Nanobody design against a YfiT family bacillithiol transferase

Target, a YfiT family bacillithiol transferase from Flavobacteriaceae: MLKILITKLDTPYRPEGWPIRQVVHHISDSHYNSYTRFKWAMTEDNPVIKVYNENAWSQQHDYNAPIENSLLHIKVIHAKLVHFVKGLTFEDLKRTFIHPDGNETVALNENSGIYAWHSNHHFAHIERLLKKNEW

Starting nanobody, numbered sequentially along the chain: QVQLVETGGGSVQAGDSLTLSCAASERISDFNVIGWYRQVPGKEREPVAALVLFMDISNYADSVEGRFTISRDNAKNTMYLRMSSLKPEDTAVYYCAALLSRRGRGLYEYWGQGTQVTVSS

Co-folded model of the target and the binder:
């Protein structure tokens, strides 16, 4: 799968979607941002987090790079996040941060679901693309 | 409203195993976190185990690590606490709990009625 994915990186992962290359770099950035939100909510009292413009980030020149560093980053950030979450109690998972879009309070237990859904969502689209094109 | 009902409590001897069950009136998969607490009379409830469902991550109080296992069966809408190598110090009322947070709606916390576990020397 990885060899085939590398040769097809500029293929949109779904109609009108980002190229596979940009999706991989985006997953790397979203993992990192999710990790920092967990850390901020555990270390500050209901902090306002910094949102990031995903589209603008994906248009930076580094999204044209080979995907190997982003794949490594995803693996390492995931491992760190898993380790951190394993130490959180039921009470810790009630802690919150404020998402400034709409001034929305987000609890860490909800953020764990957002993180998991986002990862699975993109992976599922890539798998369908590989299958549809018999790659 | 969501209802959680514990079963499986009872009296056992030190070293025995016991499995607690918690049936939910809603789908277990709809919660963000499920967990178990326990309370000794005259003391505050203390955490025992939690399972972060979407990440499939479990954690445990230091006093039960390696002896207790939290799990669930989504088809049966039931969560479990498998307790092994029980000690007299594990004697308590055990409560199952669940957390659901929805953006813009707040935190929903649900508790069962409790089931007594008694461990004799």
């Amino acid at each position: 799968m990885l060899k085939i994915l590398i040769t097809k990186l500029d293929t949109p992962y779904r109609p009108e979607g980002w190229p596979i290359r940009q999706v991989v770099h985006h997953i790397s950035d979203s993992h990192y941002n999710s990790y920092t939100r967990f850390k901020w909510a555990m270390t500050e009292d209901n902090p306002v987090i910094k949102v990031y413009n995903e589209n603008a980030w994906s248009q930076q020149h580094d999204y044209n790079a080979p995907i190997e560093n982003s794949l490594l980053h995803i693996k390492v950030i995931h491992a760190k996040l898993v380790h951190f979450v394993k130490g959180l109690t039921f009470e810790d998972l009630k802690r919150t941060f404020i998402h400034p879009d709409g001034n929305e309070t987000v609890a860490l237990n909800e953020n764990s679901g957002i993180y998991a859904w986002h990862s699975n969502h993109h992976f599922a689209h890539i798998e369908r693309l590989l299958k549809k094109n018999e790659w | 409203q969501v209802q959680l009902v514990e079963t499986g409590g009872g009296s056992v001897q030190a070293g025995d195993s016991l499995t607690l069950s918690c049936a939910a009136s809603e789908r277990i998969s709809d919660f963000n976190v499920i967990g178990w607490y326990r309370q000794v009379p005259g003391k505050e409830r203390e955490p025992v185990a939690a399972l972060v469902l979407f990440m499939d991550i479990s954690n445990y109080a230091d006093s039960v690590e390696g002896r207790f296992t939290i799990s669930r069966d989504n088809a049966k809408n039931t969560m479990y606490l498998r307790m092994s190598s029980l000690k007299p110090e594990d004697t308590a009322v055990y409560y199952c709990a669940a957390l659901l947070s929805r953006r813009g709606r707040g935190l929903y916390e649900y508790w069962g009625q409790g089931t007594q576990v008694t461990v004799s020397s």

All structures and effects on binding were computed predictions, not measurements.

Trial 1. V52A in CDR2, with L100I and E109F in CDR3, ranked far lower than the starting design, which remained the baseline. The variant could not be placed reliably on the target. Binder V52 had rested against target L93, and binder E109 had formed a salt bridge with target K94 despite the nearby negative charge of E91, while L100 only grazed the target. Lost packing or lost charge pairing could explain the result.

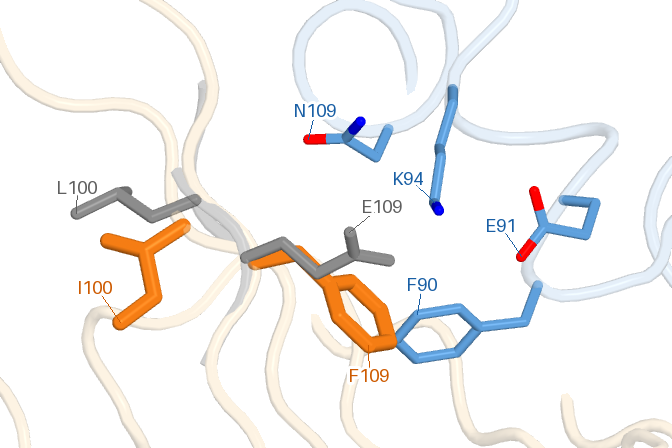
E109F and L100I laid onto the earlier pose near target F90, E91, K94 and N109, with old side chains gray, new ones orange and target residues blue. Throughout, dashed lines are the polar contacts of just the one model drawn; the text goes by what most predictions agree on, which may be fewer bonds.

Trial 2. N59T in CDR2 and A97V in CDR3 were computed to be favorable and entered the baseline. Threonine kept the hydrogen bond to the backbone of target L88 and added packing against K86. Valine, like alanine, touched target F90, perhaps filling the space beside the ring better. Binder P47 also gained contact with target T89, although binder N32 lost its hydrogen bond to target N109.

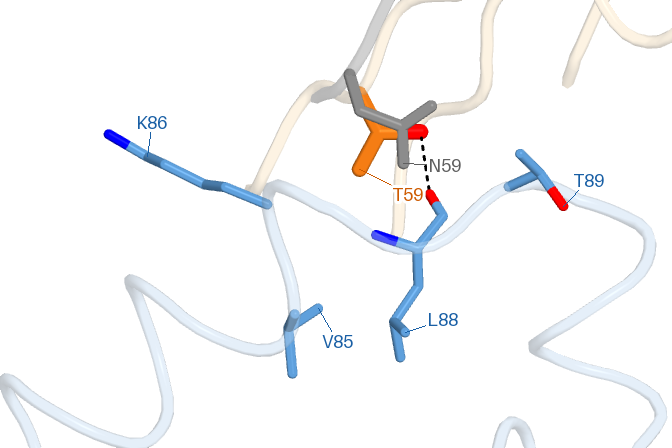
N59T beside target V85, K86, L88 and T89.

Trial 3. A variant with F54K in CDR2 and V97I and S101A in CDR3 was predicted to bind more weakly and was dropped. The new lysine and isoleucine still met target G113 and F90, respectively. Alanine lacked the hydroxyl that had bonded to target N109, and binder R103 lost its backbone hydrogen bond to target E110. These polar losses may have contributed.

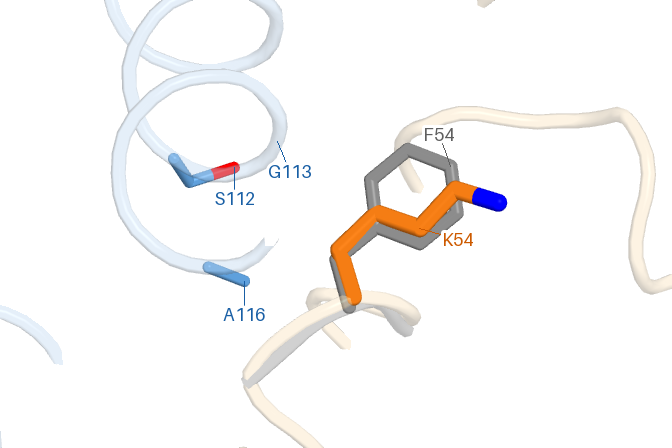
F54K near target S112, G113 and A116.

Trial 4. V52I, L53I and F54Q, all in CDR2, ranked higher and were carried forward. The larger I52 still lay against target L93, Q54 stayed against target G113, and position 53 made no lasting contact in either form. Binder N32 regained its hydrogen bond to target N109, while binder S101 switched its own from N109 to E110. A snugger fit at L93 was plausible, but the contacts did not single out a cause.

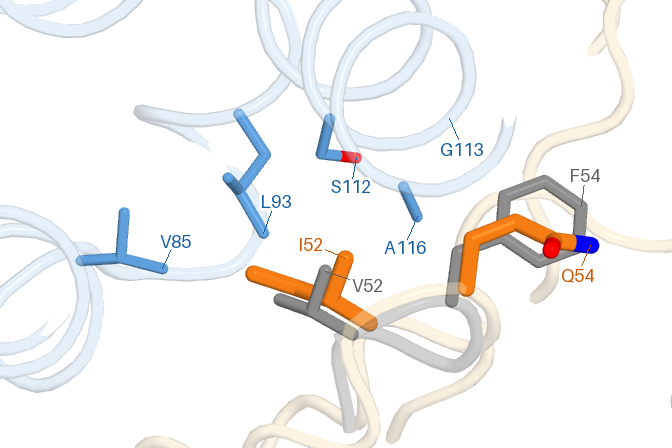
V52I and F54Q with target V85, L93, S112, G113 and A116.

Trial 5. I34V in CDR1, with A98K and L99H in CDR3, was expected to hurt binding, so the baseline stood. Positions 34 and 98 had only brushed target F90. The histidine kept leucine's contacts with target F90 and K94, but traded packing against N109 for a hydrogen bond. A polar ring may have suited the F90 surface less well, or the other mutations may have disturbed the nanobody itself.

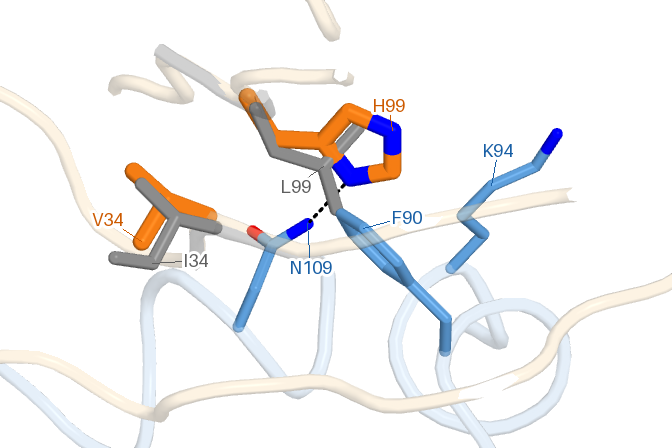
L99H and I34V near target F90, K94 and N109.

Trial 6. With L107K alone in CDR3, the nanobody was predicted to bind more tightly and became the baseline. Leucine had leaned on target N109. Lysine instead formed a salt bridge with target E110, lay against T105 and hydrogen-bonded to its backbone. A long, positively charged side chain appeared to suit this acidic edge of the site. In the framework, Y37 also gained a hydrogen bond to target K94, and P47 reached target F90.

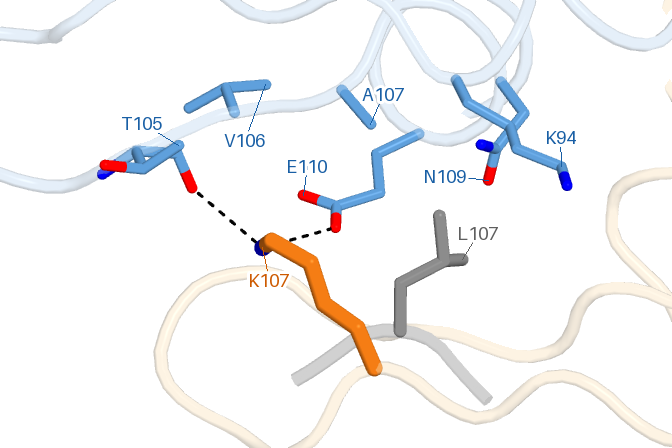
L107K among target K94, T105, V106, A107, N109 and E110.

Trial 7. V33K in CDR1, with R103P and K107G in CDR3, was predicted to be severely damaging and was rejected. No dependable complex emerged. Binder V33 had nestled among target F90, L93 and N109, probably a poor place for a charge. The CDR3 mutations also removed the side chains that formed salt bridges with target E104 and E110.

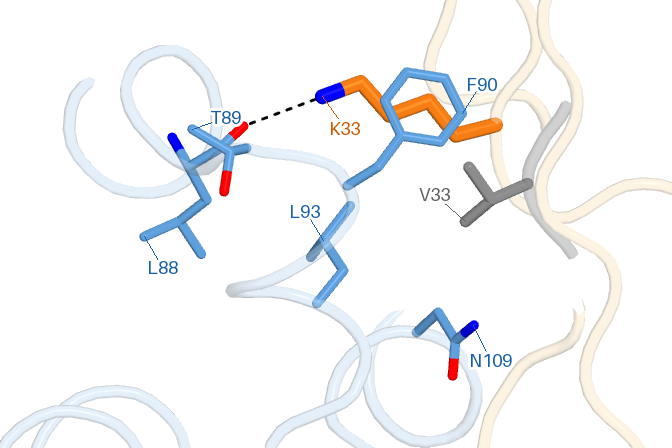
V33K with target L88, T89, F90, L93 and N109.

Trial 8. S58Y in CDR2 and L99F in CDR3 ranked far below the baseline and were not kept. The binding position became uncertain. Serine had hardly reached target K86, whereas leucine had fitted against F90, K94 and N109. Both mutations added aromatic bulk, and either might have crowded the interface.

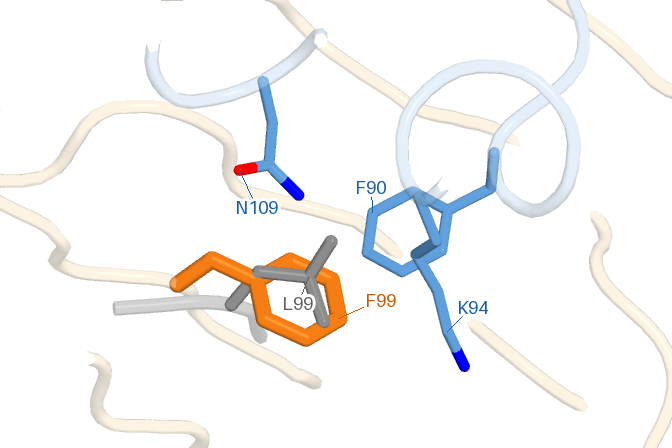
L99F beside target F90, K94 and N109.

Trial 9. N32D and G35E in CDR1, with V97L in CDR3, were computed to be strongly unfavorable, leaving the baseline unchanged. The nanobody shifted on the target. Position 32 gave up its hydrogen bond to the backbone of target N109 and touched G113 instead. Binder E35 reached target F90 and formed a salt bridge with K94, but binder positions 33, 37 and 97 all lost their packing against F90. The new charge pair apparently could not compensate.

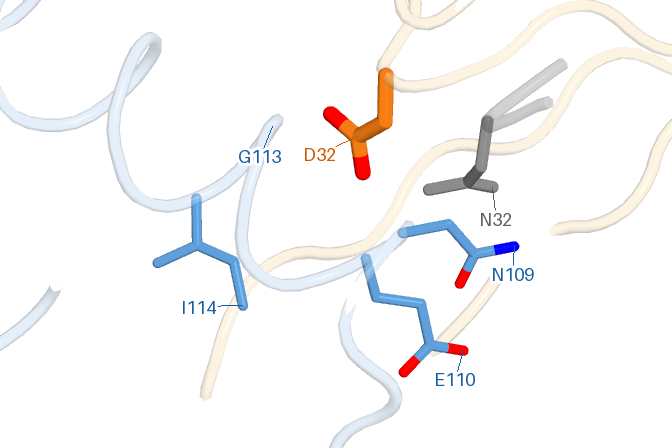
N32D near target N109, E110, G113 and I114.

Trial 10. L99F on its own was predicted to weaken binding and was discarded. This CDR3 phenylalanine still touched target K94 and N109 but lost F90, and binder N32 and Y37 lost hydrogen bonds to the target. Leucine's branched shape probably fitted better than a flat ring. The drop was smaller than in trial 8, suggesting that S58Y had added harm there.

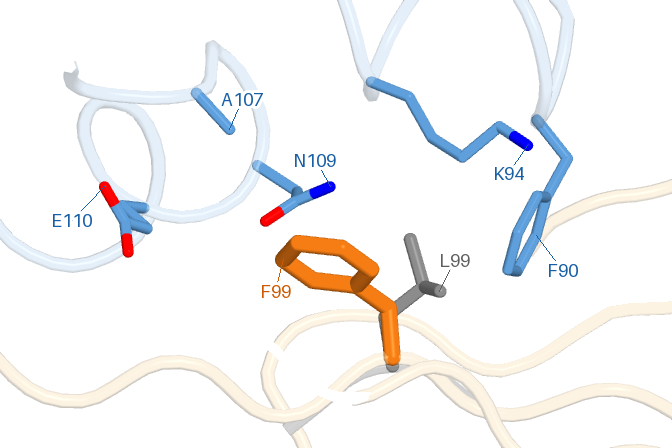
L99F with target F90, K94, A107, N109 and E110.

Trial 11. Together, I52T in CDR2 and R103S in CDR3 were expected to hurt binding greatly, and neither was retained. Arginine had stretched across target H99, E104 and V106, with a hydrogen bond to H99 and a salt bridge to E104. The short serine held none of these contacts. That loss was a likely cause, though T52 also put a polar group near target L93, which it still touched.

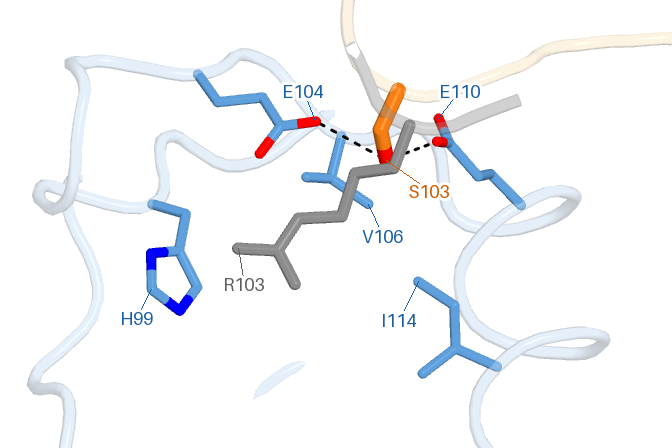
R103S near target H99, E104, V106, E110 and I114.

Trial 12. G35M in CDR1, with Q54W and M55H in CDR2, ranked much lower, and the baseline held. The modelling found no convincing binding arrangement. Binder M55 had occupied a largely hydrophobic patch of target L81, V85, S112 and Y115, which histidine might fill poorly. The other mutations added considerable bulk near target F90 and G113.

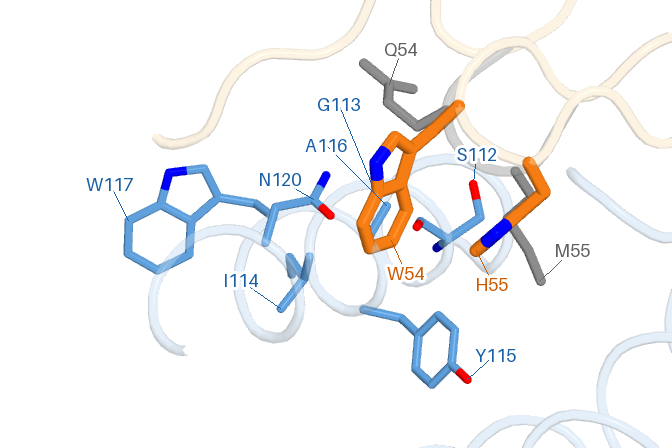
Q54W and M55H laid onto the earlier pose near target S112, G113, Y115, A116 and W117.

Trial 13. Q54L and T59N in CDR2, with V97A in CDR3, gave much weaker predicted binding and were set aside. Binder L54 and A97 still met target G113 and F90, respectively. Binder N59 kept the hydrogen bond to the backbone of target L88 but lost packing against K86 and L88. Two of these mutations reversed trial 2, so the result agreed with that gain, although Q54L may also have mattered.

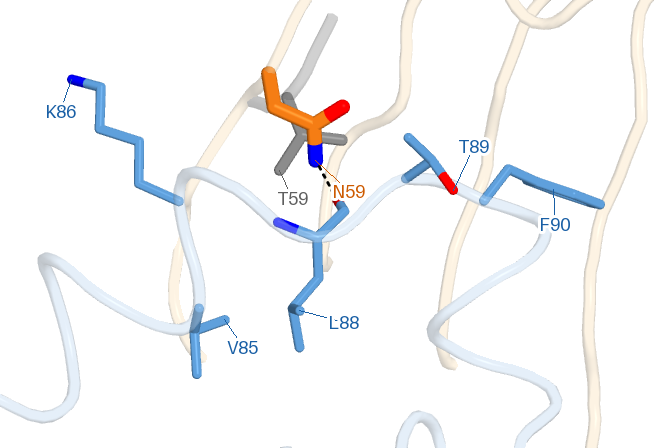
T59N beside target V85, K86, L88, T89 and F90.

Trial 14. The single CDR1 mutation V33F was predicted to be highly damaging and was not adopted. Valine had fitted against target F90, L93 and N109, whereas the variant had no reliable placement. The space was probably too small for a ring, however hydrophobic.

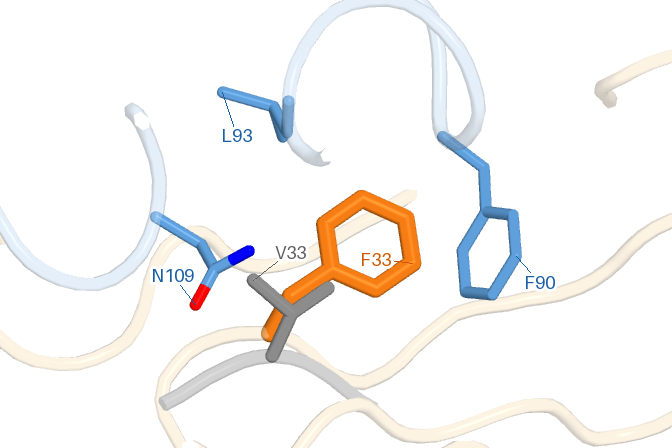
V33F with target F90, L93 and N109.

Trial 15. T59V in CDR2 and E109F in CDR3 were computed to be very unfavorable, so the baseline stayed. The complex was too uncertain to show new contacts. Valine lacked the hydroxyl that presumably bonded to the backbone of target L88, and phenylalanine could not form the salt bridge with target K94. E109F also featured in trial 1 but was never tested alone.

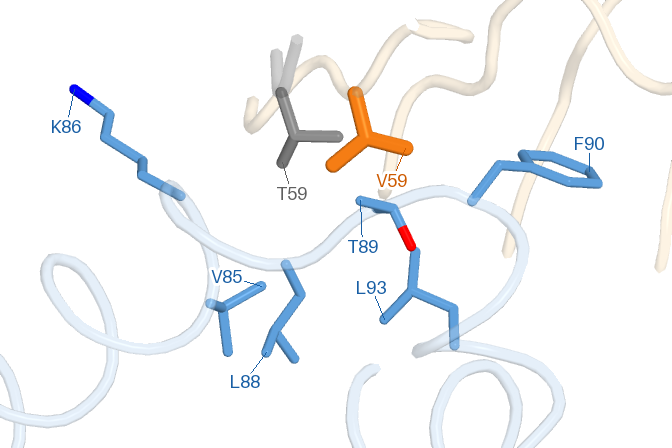
T59V near target V85, K86, L88, T89, F90 and L93.

The best design came from trial 6 and ranked far above the start, with moderate confidence in its predicted interface. It carried V52I, L53I, F54Q, N59T, A97V and L107K.

Final sequence: QVQLVETGGGSVQAGDSLTLSCAASERISDFNVIGWYRQVPGKEREPVAALIIQMDISTYADSVEGRFTISRDNAKNTMYLRMSSLKPEDTAVYYCVALLSRRGRGKYEYWGQGTQVTVSS

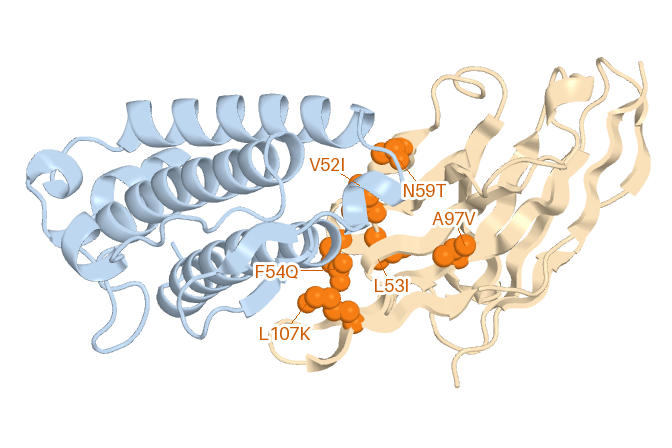
The final complex, with the target pale blue, the binder pale orange and side chains that differ from the start as orange spheres.

The predictions favored closely fitted aliphatic side chains around target F90 and L93: binder V33, I52, V97 and L99, supported by framework Y37 and P47. Binder M55 and I57 covered the helical surface around target V85, while binder T59 combined packing with a hydrogen bond to the target backbone. Around this core, the favored design used complementary charges, pairing binder R103, K107 and E109 with target E104, E110 and K94, respectively. Of the gains, only L107K was isolated.

The clearest changes to avoid, according to the predictions, were phenylalanines at binder positions 33 and 99. Combined mutations also argued, less directly, against enlarging binder G35, placing a charge at 33, or removing the side chains that formed salt bridges.